# A minibinder against a Yersiniaceae acyl carrier protein

The target is an acyl carrier protein from Yersiniaceae, one of a family of small proteins that shuttle acyl chains between enzymes. Its binding site spans helices and adjoining loops, mixing hydrophobic side chains with acidic ones.

Target sequence: MTIEHSHFCWLLDELTQIRSYAGQAQCIDRQSRLIIDLHLDSLEMLELVSSVEKYSQQPLEDRIWMEWYRVQDVLDYLVEASTVPEIVS

The starting minibinder, 92 residues long: SHNYTREELEEQIYMFKKGMAARLRRHLRRVVEENYSTEEFLRGMRRIEREVLEEAERRGMSEESKEFFRQLSRSNTEILLERLEAARRAQQ

Modelled complex:
């Protein structure tokens, strides 16, 4: 299991919870558009941003998440944010 | 002249919802960091609602769309007030 897969599983679970009563277990994949396909409203988008900030344990600047369009964009951020420079510990 | 495609209209709605979310996020950060009173929180939420509706007007959105965003703003206020109160209880 890759780090990316673990982040993706977390993200799917979070999106499912945020979408509240969408009723559909899963039509969410990496290509899903956050608003156009998943129909997130502004508060749900804020909830996603807040959850990602808590999950990644680092500040999330508005300029970063405002570029998110698809689930893949959020996943790419999670992978990058969890990556520590591997220079050497 | 050209009419907007469905995709262009969807993109406008997408950008508008993101702009609203950004306003909410900035307000909530200040509410927490500056320990706003409930009155200060609500005043900021009313300001955000006004700004969102003014932007919807500038974009030529329908009255139905403006009412949708008005109702969304008020729902957001109720939920976020509960979060603010929960955060204050956790500080006690």
């Amino acid at each position: 299991m890759t780090i990316e897969h673990s982040h993706f599983c977390w993200l799917l679970d979070e999106l499912t919870q945020i979408r509240s009563y969408a009723g559909q277990a899963q039509c969410i994949d990496r290509q899903s558009r956050l608003i156009i396909d998943l129909h997130l409203d502004s508060l749900e988008m804020l909830e996603l941003v807040s959850s990602v900030e808590k999950y990644s344990q680092q500040p999330l600047e508005d300029r970063i998440w405002m570029e998110w369009y698809r689930v893949q964009d959020v996943l790419d951020y999670l992978v990058e944010a969890s990556t520590v420079p591997e220079i050497v510990s | 002249s050209h009419n907007y495609t469905r995709e262009e209209l969807e993109e406008q709605i997408y950008m508008f919802k993101k702009g609203m979310a950004a306003r909410l996020r900035r307000h909530l950060r200040r509410v927490v960091e500056e320990n706003y009173s409930t009155e200060e929180f609500l005043r900021g939420m009313r300001r955000i609602e006004r700004e969102v509706l003014e932007e919807a007007e500038r974009r030529g959105m329908s009255e139905e769309s403006k009412e949708f965003f008005r109702q969304l703003s008020r729902s957001n206020t109720e939920i976020l007030l509960e979060r603010l109160e929960a955060a204050r209880r956790a500080q006690q």

Every structure here is a computed model, and every binding outcome is predicted from such models, not measured. Each round makes one or more replacements in the current lead, the best design so far. Target residues are labelled as such, and all others belong to the binder.

## Binder helices 1 and 3 and the N-terminus

Round 1 makes I13E and F16I in helix 1. The starting design cannot be placed reliably on the target, so the old contacts are unknown. Of the two designs, the variant is predicted to be the better binder, and it becomes the current lead. Neither new residue touches the target consistently at this stage. The effect may be indirect, and neither replacement can be credited alone.

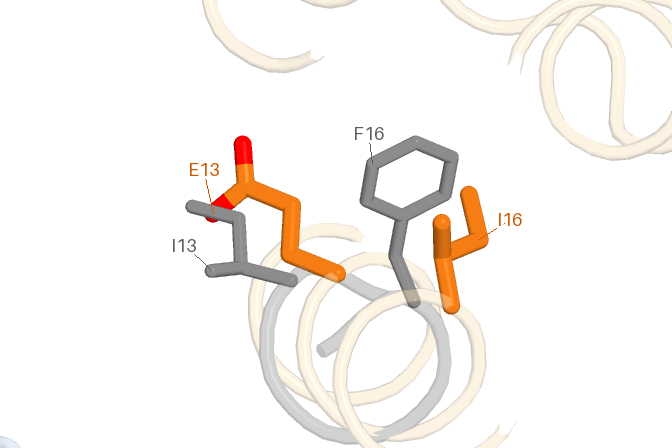
I13E and F16I, with old side chains gray and new ones orange; target residues, blue in other close-ups, are too distant to appear. These views use one predicted model apiece and draw its polar contacts as dashes; the discussion ignores those that don't recur across predictions.

Round 2 tries R25A in helix 1. The arginine lies against target L46 and V49, forms salt bridges with target E53 and D62, and hydrogen-bonds to the backbone of target L60. R25A is predicted to make the binder far looser than the current lead. The variant has no dependable placement, probably because a methyl group supplies neither the reach nor the charge for those contacts.

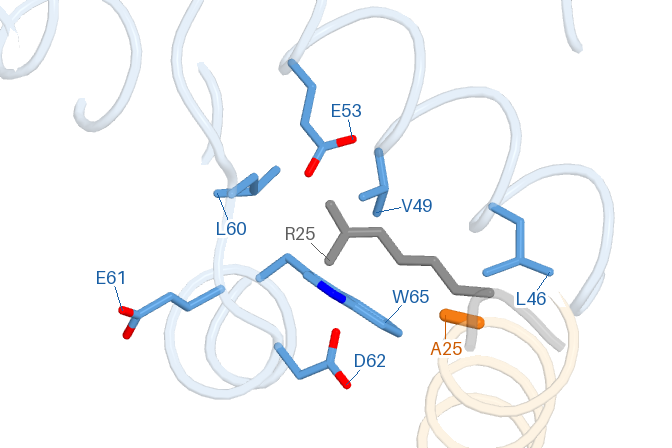
R25A beside target L46, V49, E53, L60 and D62.

Round 3 tests R83A in helix 3, where the arginine forms a salt bridge with target E47. Once R83A is made, the binder is expected to grip about as tightly as the current lead, which keeps R83. The alanine makes no lasting contact, suggesting that this salt bridge adds little.

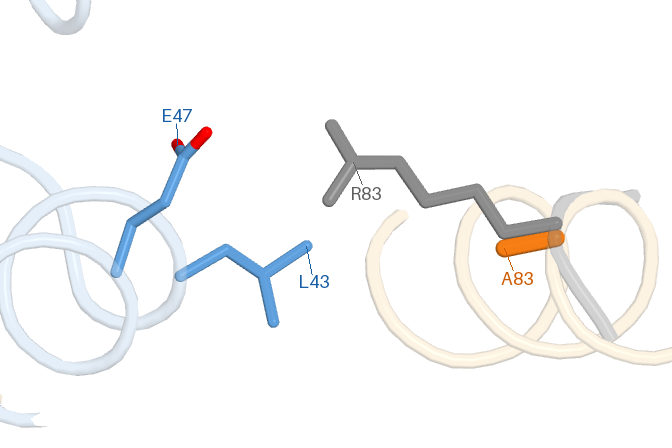
R83A with target L43 and E47.

Round 4 makes L80A, shortening a helix 3 leucine that rests on target L43. Between the current lead and this variant, the lead is by far the better predicted binder. The model no longer settles on a binding position, which suggests that hydrophobic cover for target L43 helps to seat helix 3.

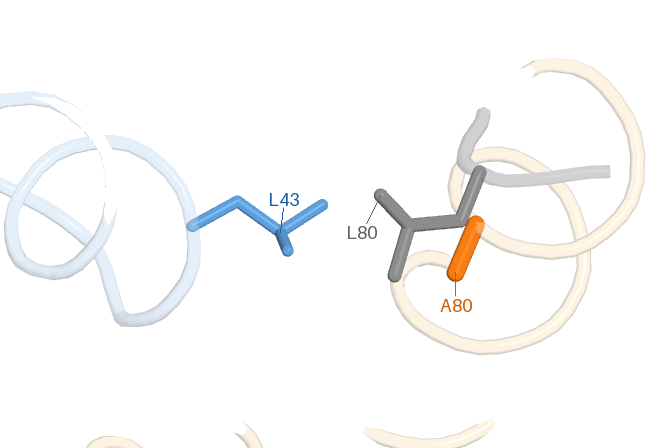
L80A opposite target L43.

Round 5 tries R25K, at the arginine that spans target L46, V49, E53, L60 and D62. The replacement is predicted to loosen binding relative to the current lead. Lysine retains target L46 and the salt bridge to target D62 but loses the rest, while L72 picks up target D41. Positive charge apparently does only part of the job of arginine's broad, hydrogen-bonding guanidinium group.

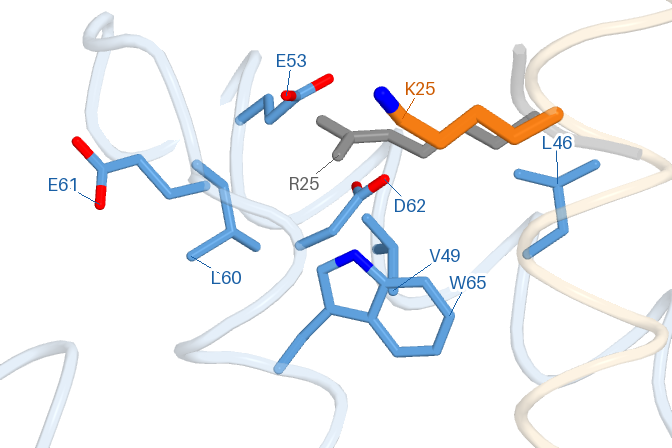
R25K among target L46, V49, E53, L60 and D62.

Round 6 exchanges the same arginine, with its nonpolar contacts and salt bridges, for leucine. With R25L made, the binder is expected to hold the target far more loosely than the current lead does. No reliable complex emerges, and hydrophobic bulk seems a poor substitute for pairing with target E53 and D62.

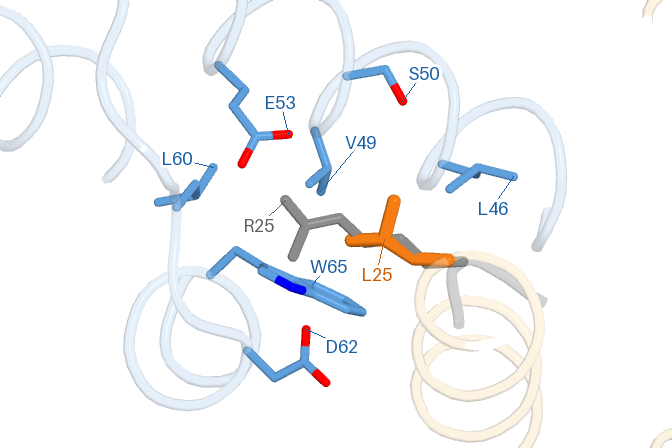
R25L near target L46, V49, E53 and D62.

Round 7 makes L80W, enlarging the side chain that meets target L43. Of the two, the current lead is predicted to bind much better. The variant's position on the target is uncertain. Taken with L80A, this suggests that the spot needs a particular size and shape as well as hydrophobicity.

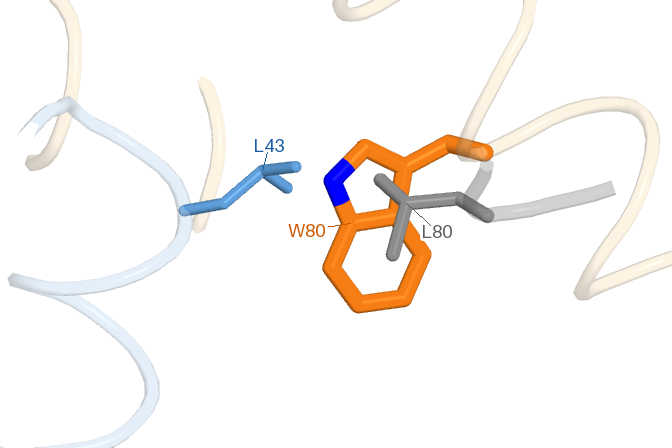
L80W next to target L43.

Round 8 tests S1N at the N-terminus, where serine has no regular partner on the target. S1N is predicted to leave binding neither tighter nor looser, and the current lead keeps S1. Asparagine finds no partner either, and although L72 again meets target D41, no clear benefit follows.

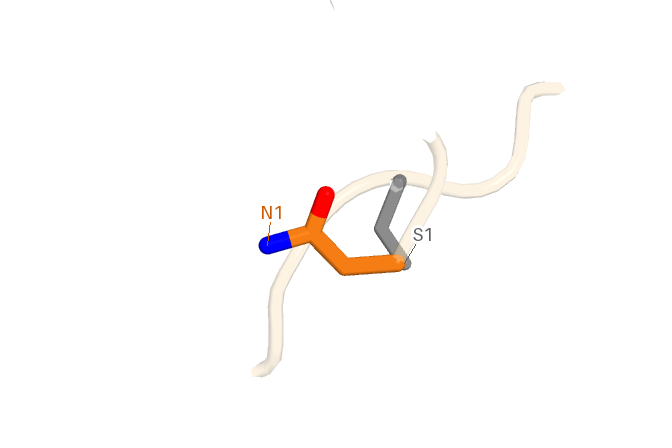
S1N, with no target residue near enough to draw.

## Around target D41 and S42

Round 9 makes M20H in helix 1, where methionine leans on target S42. Once it is made, the binder is expected to grip more tightly than the current lead, so M20H is carried forward. Histidine keeps the contact and adds a hydrogen bond to target S42, plausibly suiting the serine hydroxyl better. L72 also meets target D41, though that brings no clear gain in round 8.

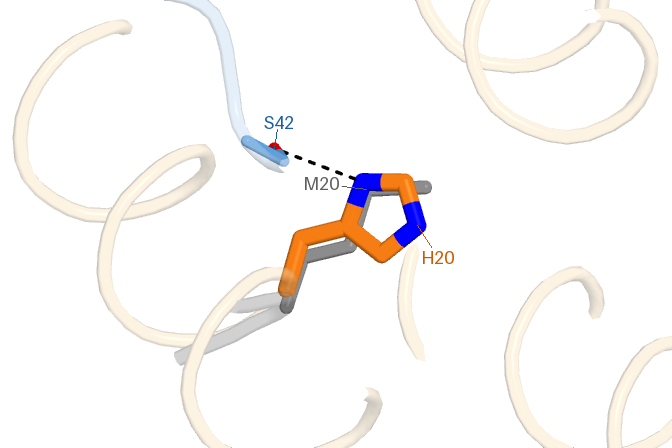
M20H beside target S42.

Round 10 tries L72M in helix 3, at the leucine now touching target D41. Of the current lead and the variant, the better predicted binder is the variant, which takes over. Methionine reaches target S42 as well as D41, perhaps because its flexible, unbranched chain follows the surface more closely.

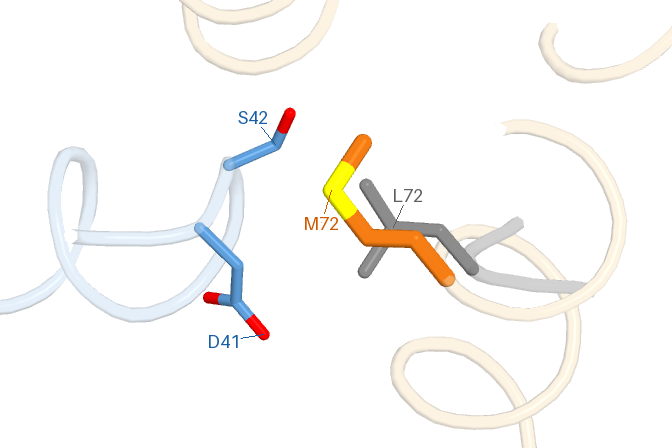
L72M with target D41 and S42.

Round 11 tests N76H, a turn further along helix 3. The asparagine hydrogen-bonds to target D41 and to the backbone of target L43, and also nestles against that leucine. N76H is predicted to give a far looser binder than the current lead. The variant cannot be positioned with confidence, and the larger ring probably fails to reproduce the amide's hydrogen-bond geometry.

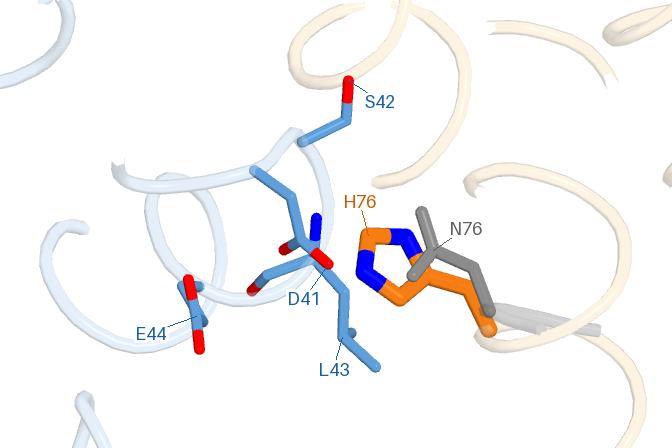
N76H laid onto the earlier design's pose, with target D41, S42, L43 and E44.

## Target D62 and the stretch from D41 to E53

Round 12 combines R26K in helix 1 with L80K. R26 forms a salt bridge with target D62, and L80 covers target L43. With both made, the expected grip is far looser than the current lead's, and no trustworthy arrangement emerges. A charge against target L43 is a plausible cause, but the two replacements' effects cannot be separated.

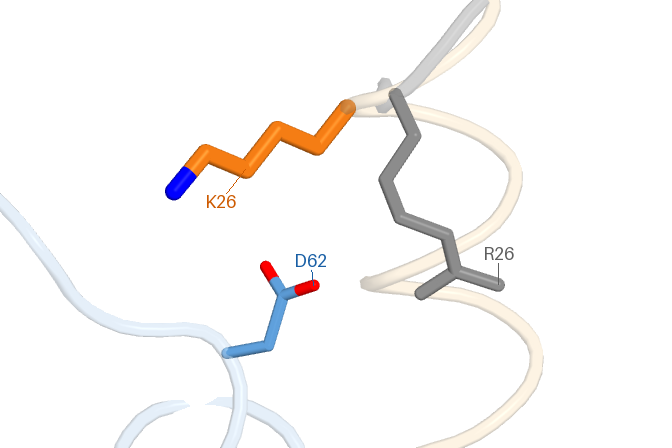
R26K laid onto the earlier design's pose, near target D62.

Round 13 pairs R25Y with L28M in helix 1. R25 holds its network around target E53 and D62, while L28 only grazes target L46. Of the two designs, the current lead is much the better predicted binder. Tyrosine touches target L46, V49 and E53 and hydrogen-bonds to the last, but the salt bridges and the bond to target L60 vanish. M28 has no stable contact, and M72 leaves target S42. Lost charge would fit the other results at position 25, although L28M may contribute.

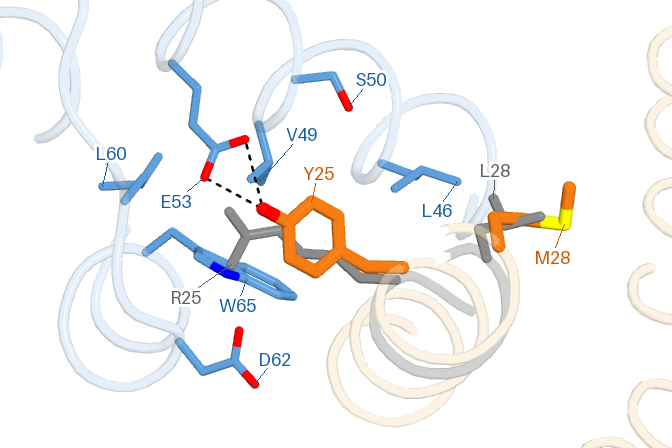
R25Y and L28M with target L46, V49, E53, L60 and D62.

Round 14 makes M72W, at the methionine lying across target D41 and S42. Relative to the current lead, it is predicted to make the binder far looser. Tryptophan keeps only target S42. Meanwhile L24 moves from target S42 to target L46, and A22 meets target M66, so the rigid ring may be nudging the binder out of place.

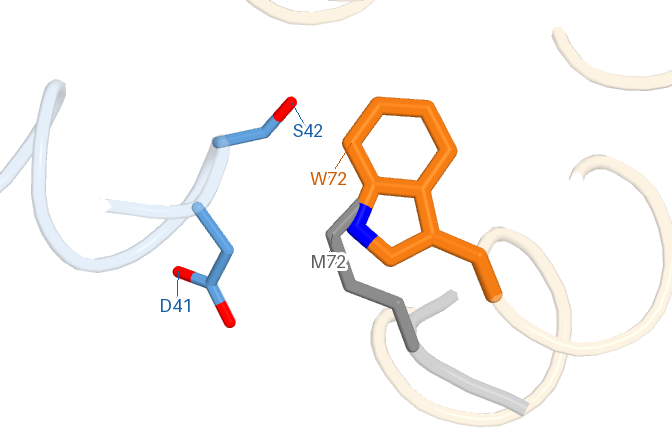
M72W beside target D41 and S42.

## Binder helix 1 along target I35 and W65

Round 15 tries Y14I, where tyrosine contacts target I35 and Y69. Once Y14I is made, the binder is expected to grip more tightly than the current lead, and the replacement is kept. Isoleucine retains those partners and adds target I36, while E10 gains a salt bridge with target R33. The compact, branched side chain probably fits this hydrophobic patch more snugly.

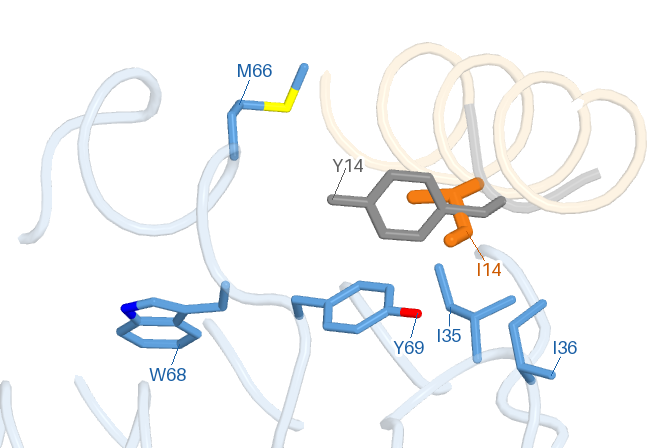
Y14I among target I35, I36 and Y69.

Round 16 combines A21L and L80F. A21 sits against target S42, M45 and W65, and L80 against target L43. Of the two designs, the current lead is predicted to bind far better. L21 adds target L46 and F80 keeps target L43, but E10 loses target R33 and I36, and I14 loses target Y69. Extra bulk may tilt helix 1, though neither replacement is tested alone.

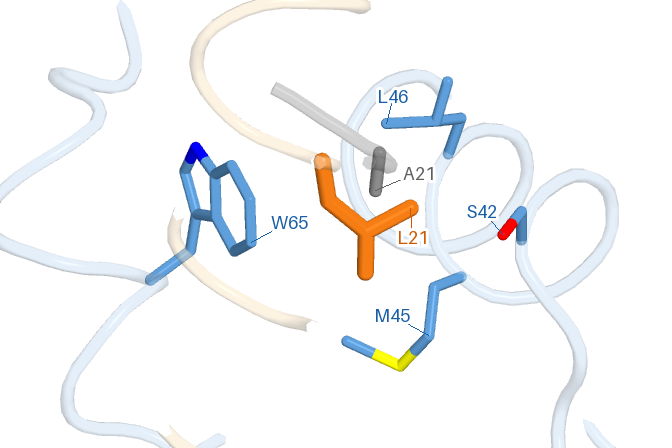
A21L with target S42, M45, L46 and W65.

Round 17 makes A21Y, at the same alanine between target S42, M45 and W65. A21Y is predicted to make the binder far looser than the current lead. Tyrosine adds target D41, and A22, L24 and R25 gain contacts too. However, E10 parts from target R33, I14 from target Y69, and K17 from target I35. The resemblance to round 16 suggests that a large residue here levers the earlier turns of helix 1 away.

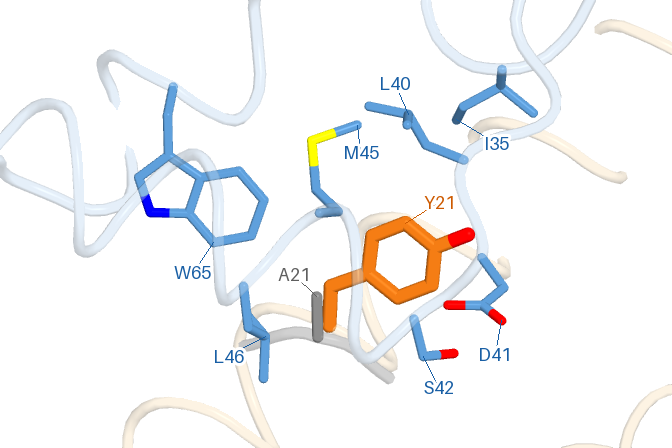
A21Y amid target D41, S42, M45 and W65.

## The whole interface

The best design overall carries I13E, Y14I, F16I, M20H and L72M. It is predicted to bind far better than the start, and its interface is modelled with confidence.

Final sequence: SHNYTREELEEQEIMIKKGHAARLRRHLRRVVEENYSTEEFLRGMRRIEREVLEEAERRGMSEESKEFFRQMSRSNTEILLERLEAARRAQQ

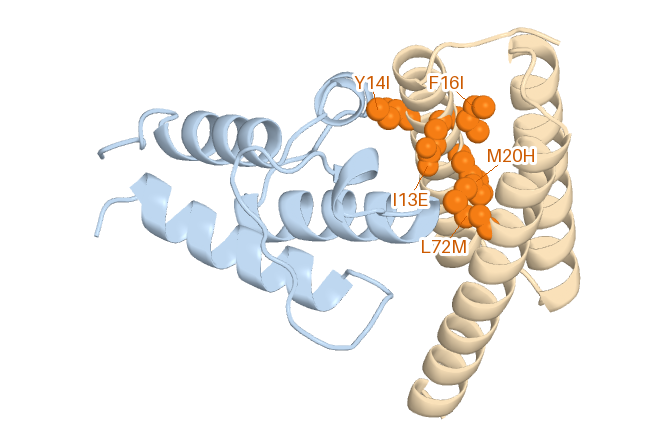
The final complex, with the target pale blue, the binder pale orange, and side chains that differ from the start as orange spheres.

On helix 1, the predictions favor arginine at 25, where it can cross target L46 and V49 and pair with target E53 and D62. They favor a small alanine at 21, a hydrogen-bonding histidine at 20 facing target S42, and a compact hydrophobic isoleucine at 14 against target I35, I36 and Y69. E13, which touches target I35 in the final model, and I16 are supported only as a pair. K17 hydrogen-bonds to the backbone of target L40, and K18 to that of target M66 and W68, but neither lysine is tested.

On helix 3, they favor flexible methionine at 72 over target D41 and S42, asparagine at 76 for its hydrogen bonds, and leucine at 80 against target L43. The R83 salt bridge appears dispensable.

The predictions argue against replacing R25, even with lysine, against bulkier residues at 21, 72 or 76, and against shrinking or greatly enlarging L80. They favor side chains that fit their own spot without costing contacts elsewhere along the interface.